# Designing a nanobody against a DUF5615 family PIN-like protein

The target is a DUF5615 family PIN-like protein from the Bacteroidota/Chlorobiota group, possibly a single domain of it: MIDFVADESVDFNLISTLRDKNYNVISILEDFSGVSDSKVLGIAAQHNAILLTEDKDFGKLVIRLKFKHSGILLIRLEGMKSYDKTNLFLKTINQHKENMRQNFSVLTSRNLRIRQLNP

The starting design is a nanobody of 121 residues: QVQLVESGGGLVQAGGSLRLSCTASGYTDSIKAMAWYRQAPGKERELVAAILRGGATNYADSVKGRFTISRDNTKNTVSLQMDSLKPEDTAVYYCNALTIDDDTGDILDFWGQGTQVTVSS

Structure prediction before any mutation:
């Protein structure tokens, strides 16, 4: 079972942190470097995995244009020191993973926002 | 900043085909996605098909398998191939281009004037 698919924008330290806690993560950078947006979305959908991205444009457009997904987490933690970033990220995943399913979520240094889509 | 011109609408019998085209001009390098919407009389405008700059496509369930969105990057043109047309596909079809404001991150929409598609029984 794949928990997450991380696109090429995601800091690899975050991927490593998840794997250290036994989450199953596909890294597009590792396994599918250079693939299209279509392939990234297809891989996440195939596995019912939450898509991780740090690309704000990609995430917003997927939601606006109603591309199918199993949950998207937009990670906006730029500027944080590595330890603080990975600690906040992992804490957020541990506490909120199930609430992120099927939803568009945004994680900043100050909060996690989970946007529920219309029924 | 972005101008859109649609073409290819018209009258067609059920079962027939049409190809819509939309050519973008202006700051076309800023376009992150393009889409086709449609609005039938008495209904809200609805998304028909979308294509991201990276090539990913999405379709409304009602047209999936019959319509194909494609992009010609050399001409800044997006097209909608519409096959197996049904009377319920009758609508005004609008081209839409989406940009992202670099400062605010907001999505900015640009719309064409619309082109009528009429499918007769």
């Amino acid at each position: 079972m794949i928990d997450f698919v991380a696109d090429e924008s995601v800091d690899f330290n975050l991927i490593s942190t998840l794997r250290d806690k036994n989450y199953n993560v596909i890294s597009i950078l590792e396994d599918f470097s250079g693939v299209s947006d279509s392939k990234v979305l297809g891989i996440a959908a195939q596995h019912n995995a939450i898509l991780l991205t740090e690309d704000k444009d990609f995430g917003k457009l997927v939601i606006r244009l109603k591309f199918k997904h199993s949950g998207i987490l937009l990670i906006r933690l730029e500027g944080m020191k590595s330890y603080d970033k990975t600690n906040l990220f992992l804490k957020t995943i541990n506490q909120h993973k199930e609430n992120m399913r099927q939803n568009f979520s945004v994680l900043t240094s100050r909060n996690l926002r989970i946007r529920q889509l219309n029924p | 900043q972005v101008q859109l011109v649609e073409s290819g609408g018209g009258l067609v019998q059920a079962g027939g085909s049409l190809r819509l085209s939309c050519t973008a001009s202006g700051y076309t390098d800023s376009i992150k996605a393009m889409a086709w919407y449609r609005q039938a009389p008495g209904k809200e405008r609805e998304l028909v098909a979308a294509i991201l700059r990276g090539g990913a496509t999405n379709y409304a369930d009602s047209v999936k398998g019959r319509f194909t969105i494609s992009r010609d990057n050399t001409k800044n043109t997006v097209s909608l191939q519409m096959d197996s047309l049904k009377p319920e596909d009758t609508a005004v079809y609008y081209c839409n281009a989406l940009t992202i404001d670099d400062d605010t991150g907001d999505i900015l929409d640009f719309w064409g004037q619309g082109t009528q598609v009429t499918v007769s029984s």

Every structure and binding outcome here is a computed prediction, not a measurement. Residues are numbered sequentially along each chain, without an antibody numbering scheme.

The nanobody sits against a target helix and nearby loops. In CDR1, K32 forms a salt bridge with target D57 and joins A33 against target L61. In CDR2, A50, L52, A56 and N58 gather around target F67, and N58 hydrogen-bonds to the backbone of target L65 and K66. CDR3 lays L98, I100 and I107 along the helix, while its D109 pairs with target R64. This design is the first running best, and each candidate is built from, and compared with, the running best at that point.

Candidate 1. The substitutions are L52->M + A56->D + T99->D. Predicted affinity for the target improves. Binder M52 keeps leucine's contacts with target F58 and F67 and also reaches L61 and V62. Binder A56 only rested against the target, whereas D56 hydrogen-bonds to the backbone of target V40, L41 and G42. These begin a helix, where exposed amide groups generally welcome a carboxylate. Binder position 99 makes no steady contact before or after. The credit cannot be divided, and all three substitutions carry forward.

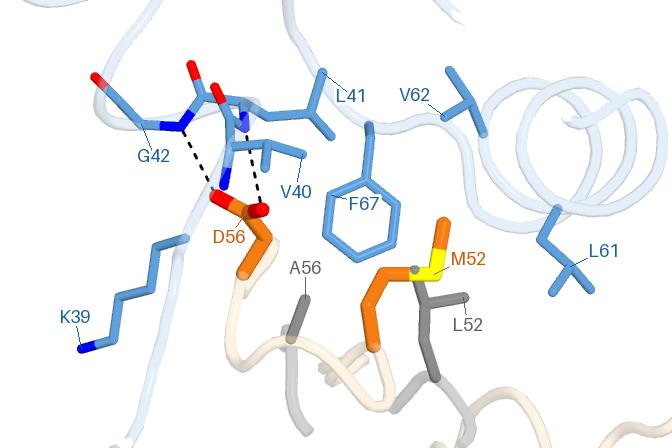
Binder A56->D and L52->M beside target K39, V40, L41, G42, L61, V62 and F67, with old side chains gray, new ones orange and target residues blue. In every panel, a dashed line is a polar contact in that particular model; the text counts only contacts that most of the models share.

Candidate 2. Here N58->W + G105->Y is examined. Predicted binding is greatly diminished, and the nanobody cannot be placed reliably. Binder N58 had bonded to the backbone of target L65 and K66, and the backbone of binder G105 to target K60. Large aromatic rings may not fit at one or both of these close approaches.

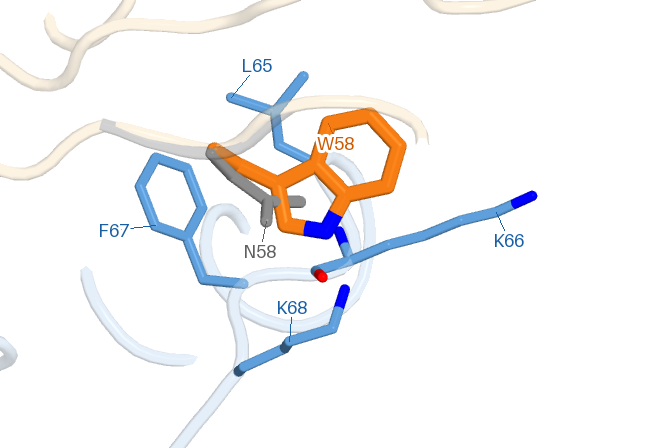
N58->W, with the variant laid onto the earlier pose, near target L65, K66, F67 and K68.

Candidate 3. After G55->S + T57->P, the computed affinity is much lower. Both positions only graze the target, before and after. Between them, however, binder D56 loses its contact with target K39 and its bonds to V40 and L41. Replacing a flexible glycine and adding a rigid proline plausibly distorts the loop that aims the aspartate.

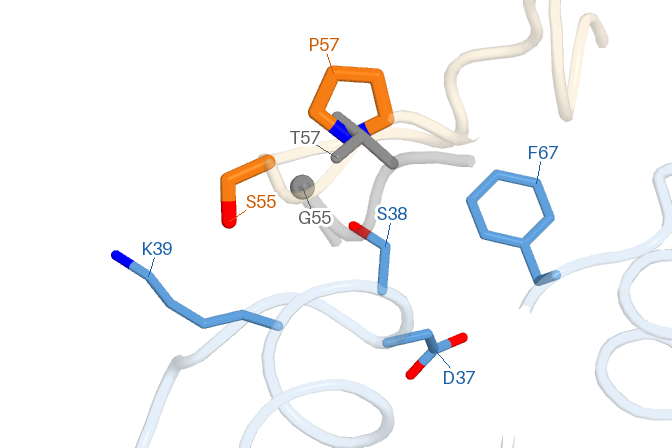
G55->S and T57->P alongside target D37, S38, K39 and F67.

Candidate 4. If G54->S + N96->S is introduced, the prediction is essentially no change in binding. Binder G54 only brushes the target in the running best, while S54 makes a backbone-to-backbone hydrogen bond with target K39. Position 96 still has no steady contact, and binder M52 loses touch with target V62. The small gain and loss may cancel, and neither substitution is kept.

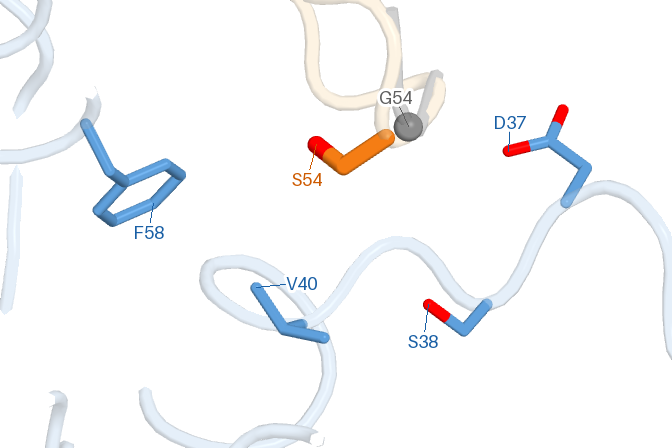
G54->S with target D37, S38, V40 and F58.

Candidate 5. With G55->Y + D56->H, this binder is predicted to grip the target far worse. Binder H56 bonds to target S38 and still touches L41 and F67, but the bonds to the start of the helix are gone. Histidine probably cannot stand in for a carboxylate there, and binder Y55 offers little in return, merely skimming target S38.

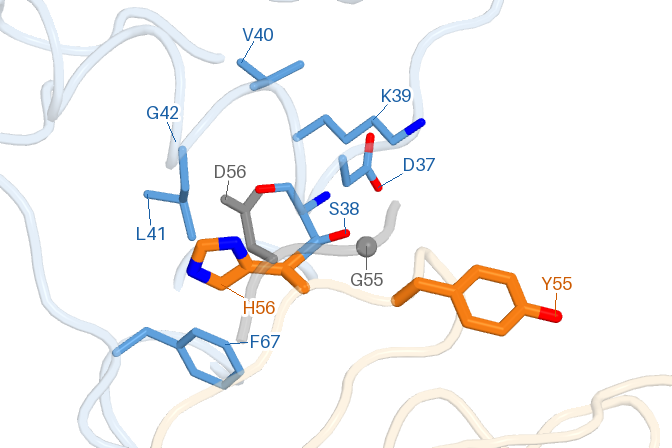
D56->H and G55->Y among target D37, S38, K39, V40, L41, G42 and F67.

Candidate 6. The A33->R + L98->H variant shows much poorer predicted binding, with no dependable pose. Binder L98 had nestled against target L61, R64 and L65, with binder A33 at the edge of the same two leucines. A long charged side chain and a polar ring seem ill suited to this greasy patch.

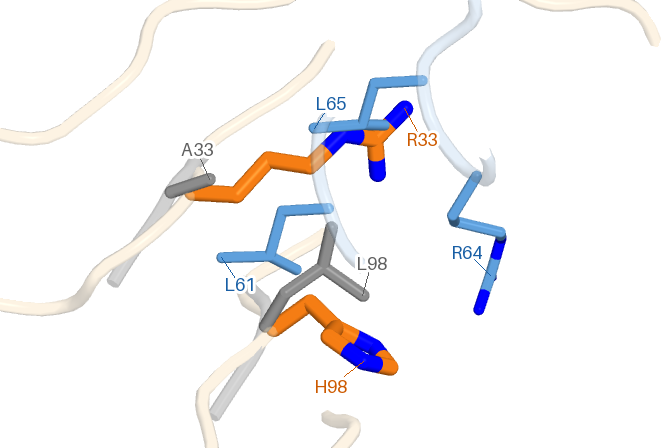
L98->H and A33->R, with the variant overlaid on the earlier pose, beside target L61, R64 and L65.

Candidate 7. The substitutions are D56->A + D109->G. Predicted affinity worsens sharply. Alanine at binder position 56 touches target S38 and F67 but has no side-chain group to bond with the helix backbone. Glycine at 109 gives up the salt bridge to target R64. Two polar anchors vanish together, so their separate costs are unknown.

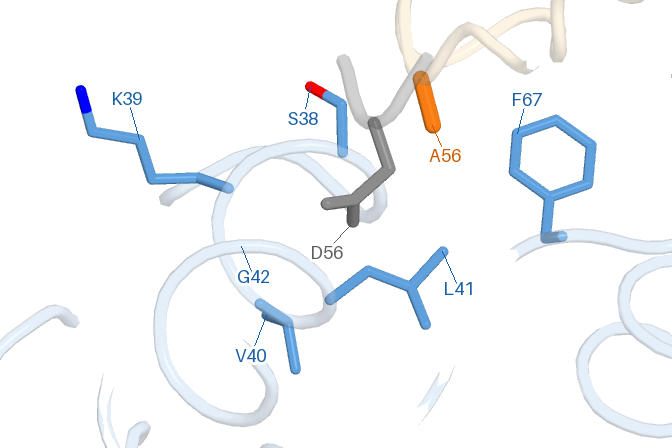
D56->A next to target S38, K39, V40, L41, G42 and F67.

Candidate 8. Here G54->D + I107->L is examined. Modelled binding is strongly diminished. Binder D54 gains hydrogen bonds to target S36 and S38, and binder L107 meets target R64 as isoleucine did. Yet binder D56 loses its hold on target K39, V40 and L41. The new bonds may draw CDR2 away from a more valuable arrangement.

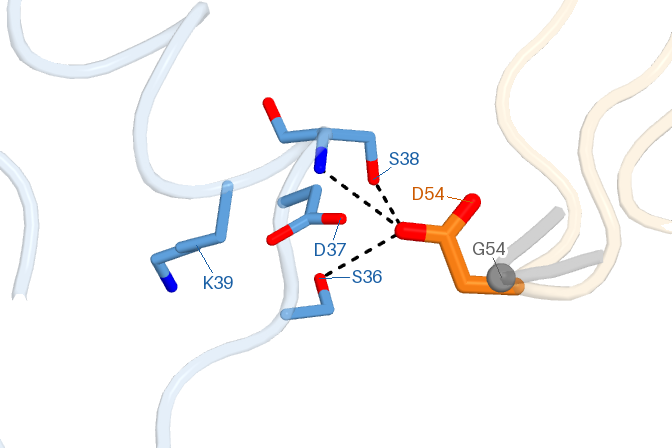
G54->D, with the old binder laid onto the new pose, near target S36, D37, S38 and K39.

Candidate 9. After A50->F + G54->H + I100->N, the expected affinity is far lower, and no trustworthy pose emerges. Binder A50 had fitted against target L65 and F67, where phenylalanine may lack room. Asparagine at 100 also replaces a hydrophobic side chain that lay along target D57, K60 and L61. Any of the three substitutions could contribute.

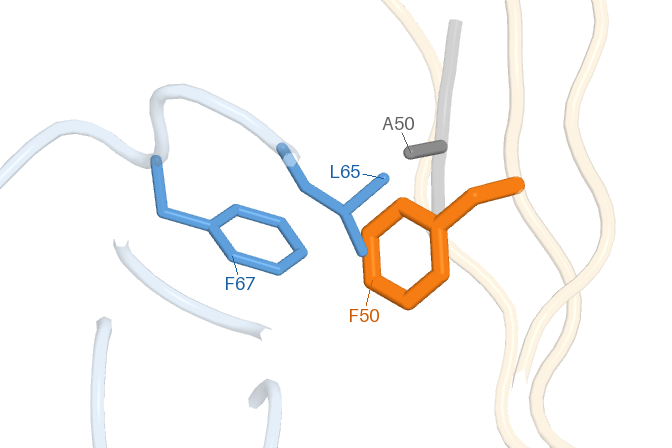
A50->F beside target L65 and F67.

Candidate 10. If N96->D + I100->V is introduced, the predicted verdict for binding is improvement. Binder D96 now comes just within reach of target R64, where its negative charge may help. The smaller V100 keeps target D57 and L61 but releases K60, while binder I107 picks up target K60 and L61, suggesting that CDR3 settles differently on the helix. Binder G54 also gains a backbone bond with target K39. Neither substitution is tested alone, and both enter the running best.

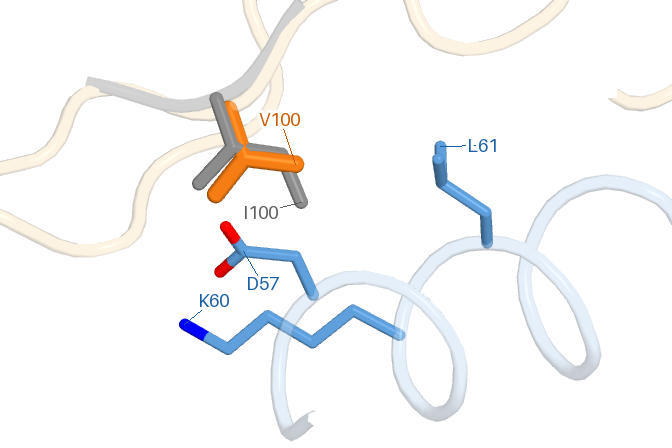
I100->V with target D57, K60 and L61.

Candidate 11. With D56->P + N58->T, the modelled grip on the target is much weaker. Both new residues still touch target F67, but proline loses the bonds to target V40, L41 and G42, and threonine loses those to L65, K66 and K68. Surface contact apparently cannot replace these hydrogen bonds.

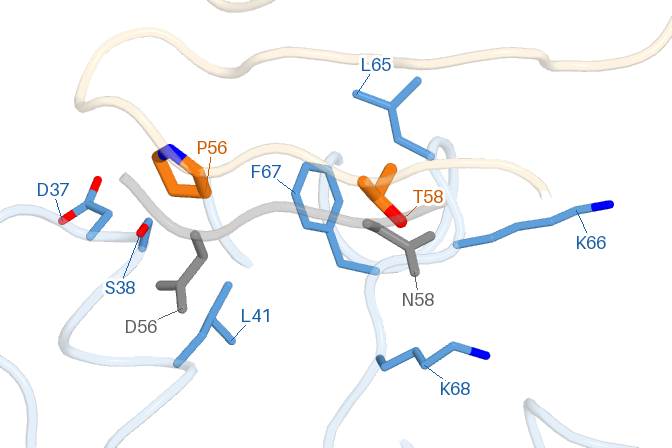
D56->P and N58->T among target D37, S38, L41, L65, K66, F67 and K68.

Candidate 12. The A50->W + G54->Q + T57->I variant shows far poorer computed binding. Binder W50 still touches target L65 and F67, but the nanobody sits differently, perhaps to accommodate the large ring. Binder Q54 lacks glycine's backbone bond to target K39, and I57 loses threonine's faint contact with target F67.

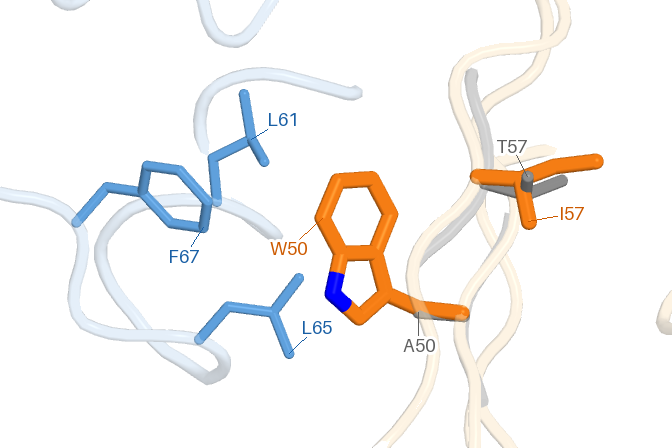
A50->W and T57->I, with the old binder overlaid on the new pose, near target L61, L65 and F67.

Candidate 13. The substitutions are A50->P + I107->M + D109->E. Predicted affinity worsens greatly, and the binder's placement is uncertain. Binder I107 had covered target K60, L61 and R64, with binder D109 paired to that arginine. Their replacements keep similar chemistry but change shape and reach, while proline may disturb the strand leading into CDR2. No reliable contacts distinguish these explanations.

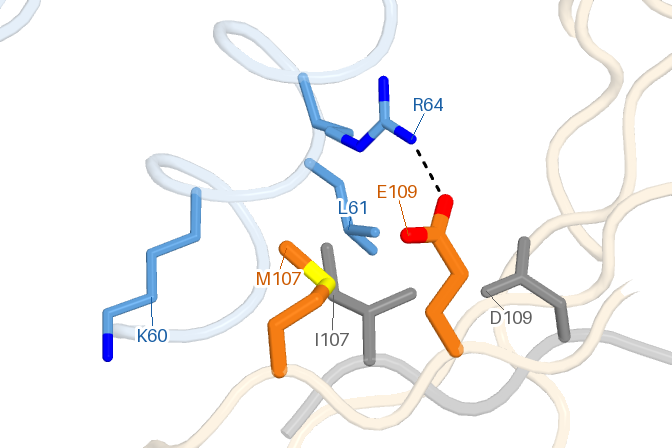
I107->M and D109->E beside target K60, L61 and R64.

Candidate 14. Here D56->E + T57->Q + G105->L is examined. Expected binding is much diminished. Binder L105 keeps the backbone bond to target K60 and adds contacts with target K56 and R76, while Q57 stays peripheral. Binder E56 retains the negative charge but loses the bonds to target V40, L41 and G42, which suggests that side-chain length matters at this site.

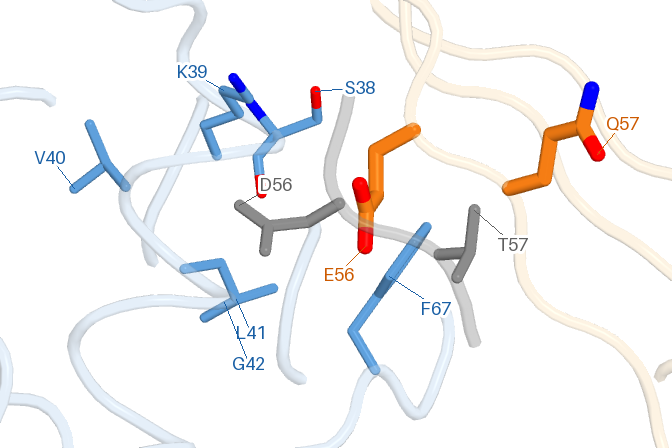
D56->E and T57->Q with target S38, K39, V40, L41, G42 and F67.

Candidate 15. After L98->G + D109->L, the predicted affinity is much lower, with no convincing pose. Glycine removes the side chain that covered target L61, R64 and L65, and leucine cannot form a salt bridge with target R64. CDR3 probably loses hydrophobic and electrostatic support at once.

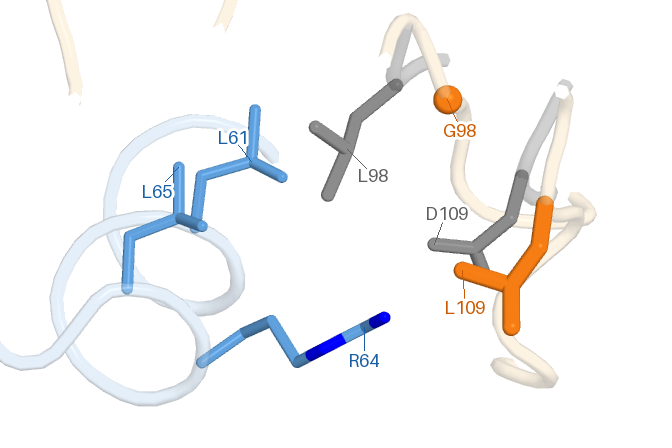
L98->G and D109->L, with the variant laid onto the earlier pose, near target L61, R64 and L65.

Candidate 16. If N58->S + I107->F + D109->P is introduced, the prediction is severe impairment. The pose is unresolved, so only the old contacts offer clues. Serine may be too short for asparagine's bonds to target L65, K66 and K68, phenylalanine may crowd the helix, and proline has no charge to offer target R64.

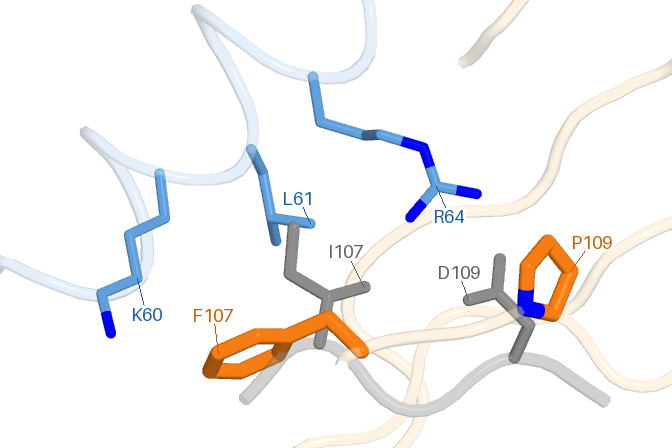
I107->F and D109->P, with the variant placed on the earlier pose, beside target K60, L61 and R64.

Candidate 17. With A35->R + N58->H, this binder is expected to grip the target far worse, and it finds no reliable placement. Binder A35 lay at the fringe of target L65, likely an awkward spot for a bulky charge. Histidine at 58 may also fail to reproduce asparagine's hydrogen bonds around target F67.

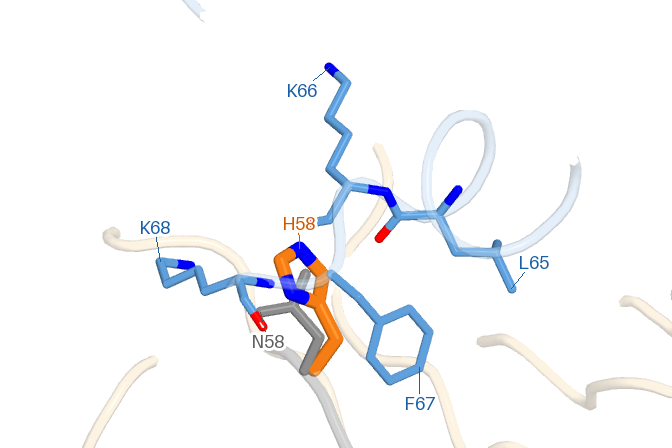
N58->H, with the variant overlaid on the earlier pose, near target L65, K66, F67 and K68.

Candidate 18. The A33->L + N58->D variant shows much poorer predicted binding, in a different pose. Binder L33 meets target D57 and K60, where alanine had skimmed L61 and L65. Binder D58 loses asparagine's hydrogen bonds and only brushes target L65 and F67, plausibly because a carboxylate cannot donate a hydrogen bond to backbone carbonyls.

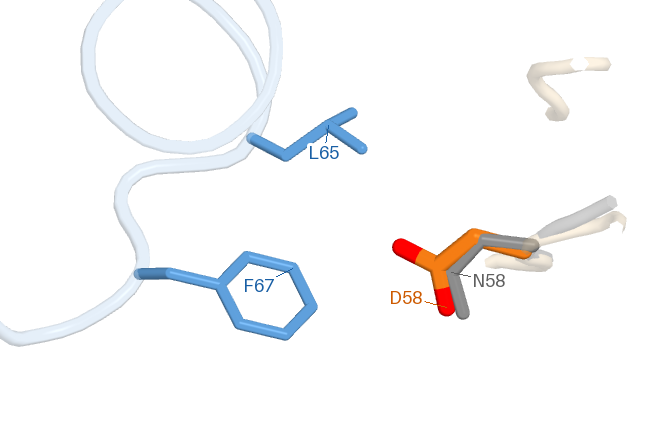
N58->D, with the old binder laid onto the new pose, beside target L65 and F67.

The best design overall is candidate 10, carrying L52->M + A56->D + N96->D + T99->D + I100->V. It is predicted to bind far better than the start, with a confidently modelled interface.

Its sequence is: QVQLVESGGGLVQAGGSLRLSCTASGYTDSIKAMAWYRQAPGKERELVAAIMRGGDTNYADSVKGRFTISRDNTKNTVSLQMDSLKPEDTAVYYCDALDVDDDTGDILDFWGQGTQVTVSS

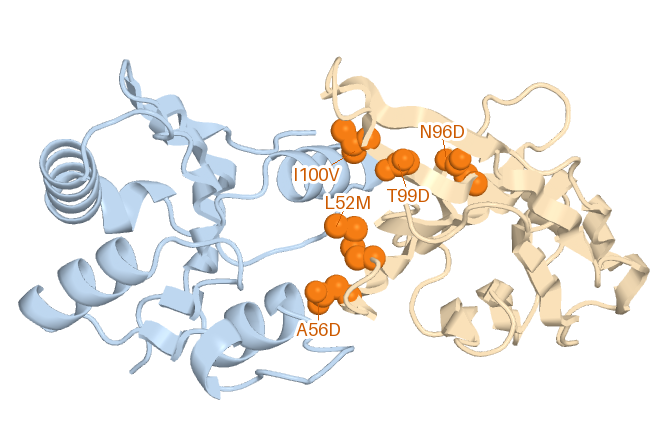
The whole final complex, with the target pale blue, the binder pale orange and side chains that differ from the start as orange spheres.

What does this target want from a binder? The predictions favor a hydrophobic center held between polar anchors, although substitutions always come in groups here, so individual roles are inferred. Target F58, L61, L65 and F67 form that center. The favored binder covers it with a small A50, a flexible M52 and aliphatic side chains at 47, 98, 100 and 107.

Around the center, the predictions favor aspartate at binder position 56 to cap the helix at target V40, L41 and G42, and asparagine at 58 to bond with the backbone of target L65 and K66. Complementary charges complete the rim: binder D109 with target R64, binder K32 with target D57, and binder D61 with target K68.

The predictions argue against replacing binder D56, N58 or D109, even with close relatives, against bulk at 33, 35 or 50, and against giving up the leucine at 98. Binder positions 54, 55 and 57 also call for care. Serine at 54 appears tolerated, but other changes in this loop can cost D56 hydrogen bonds, and even candidates that add bonds nearby are then predicted to bind far worse.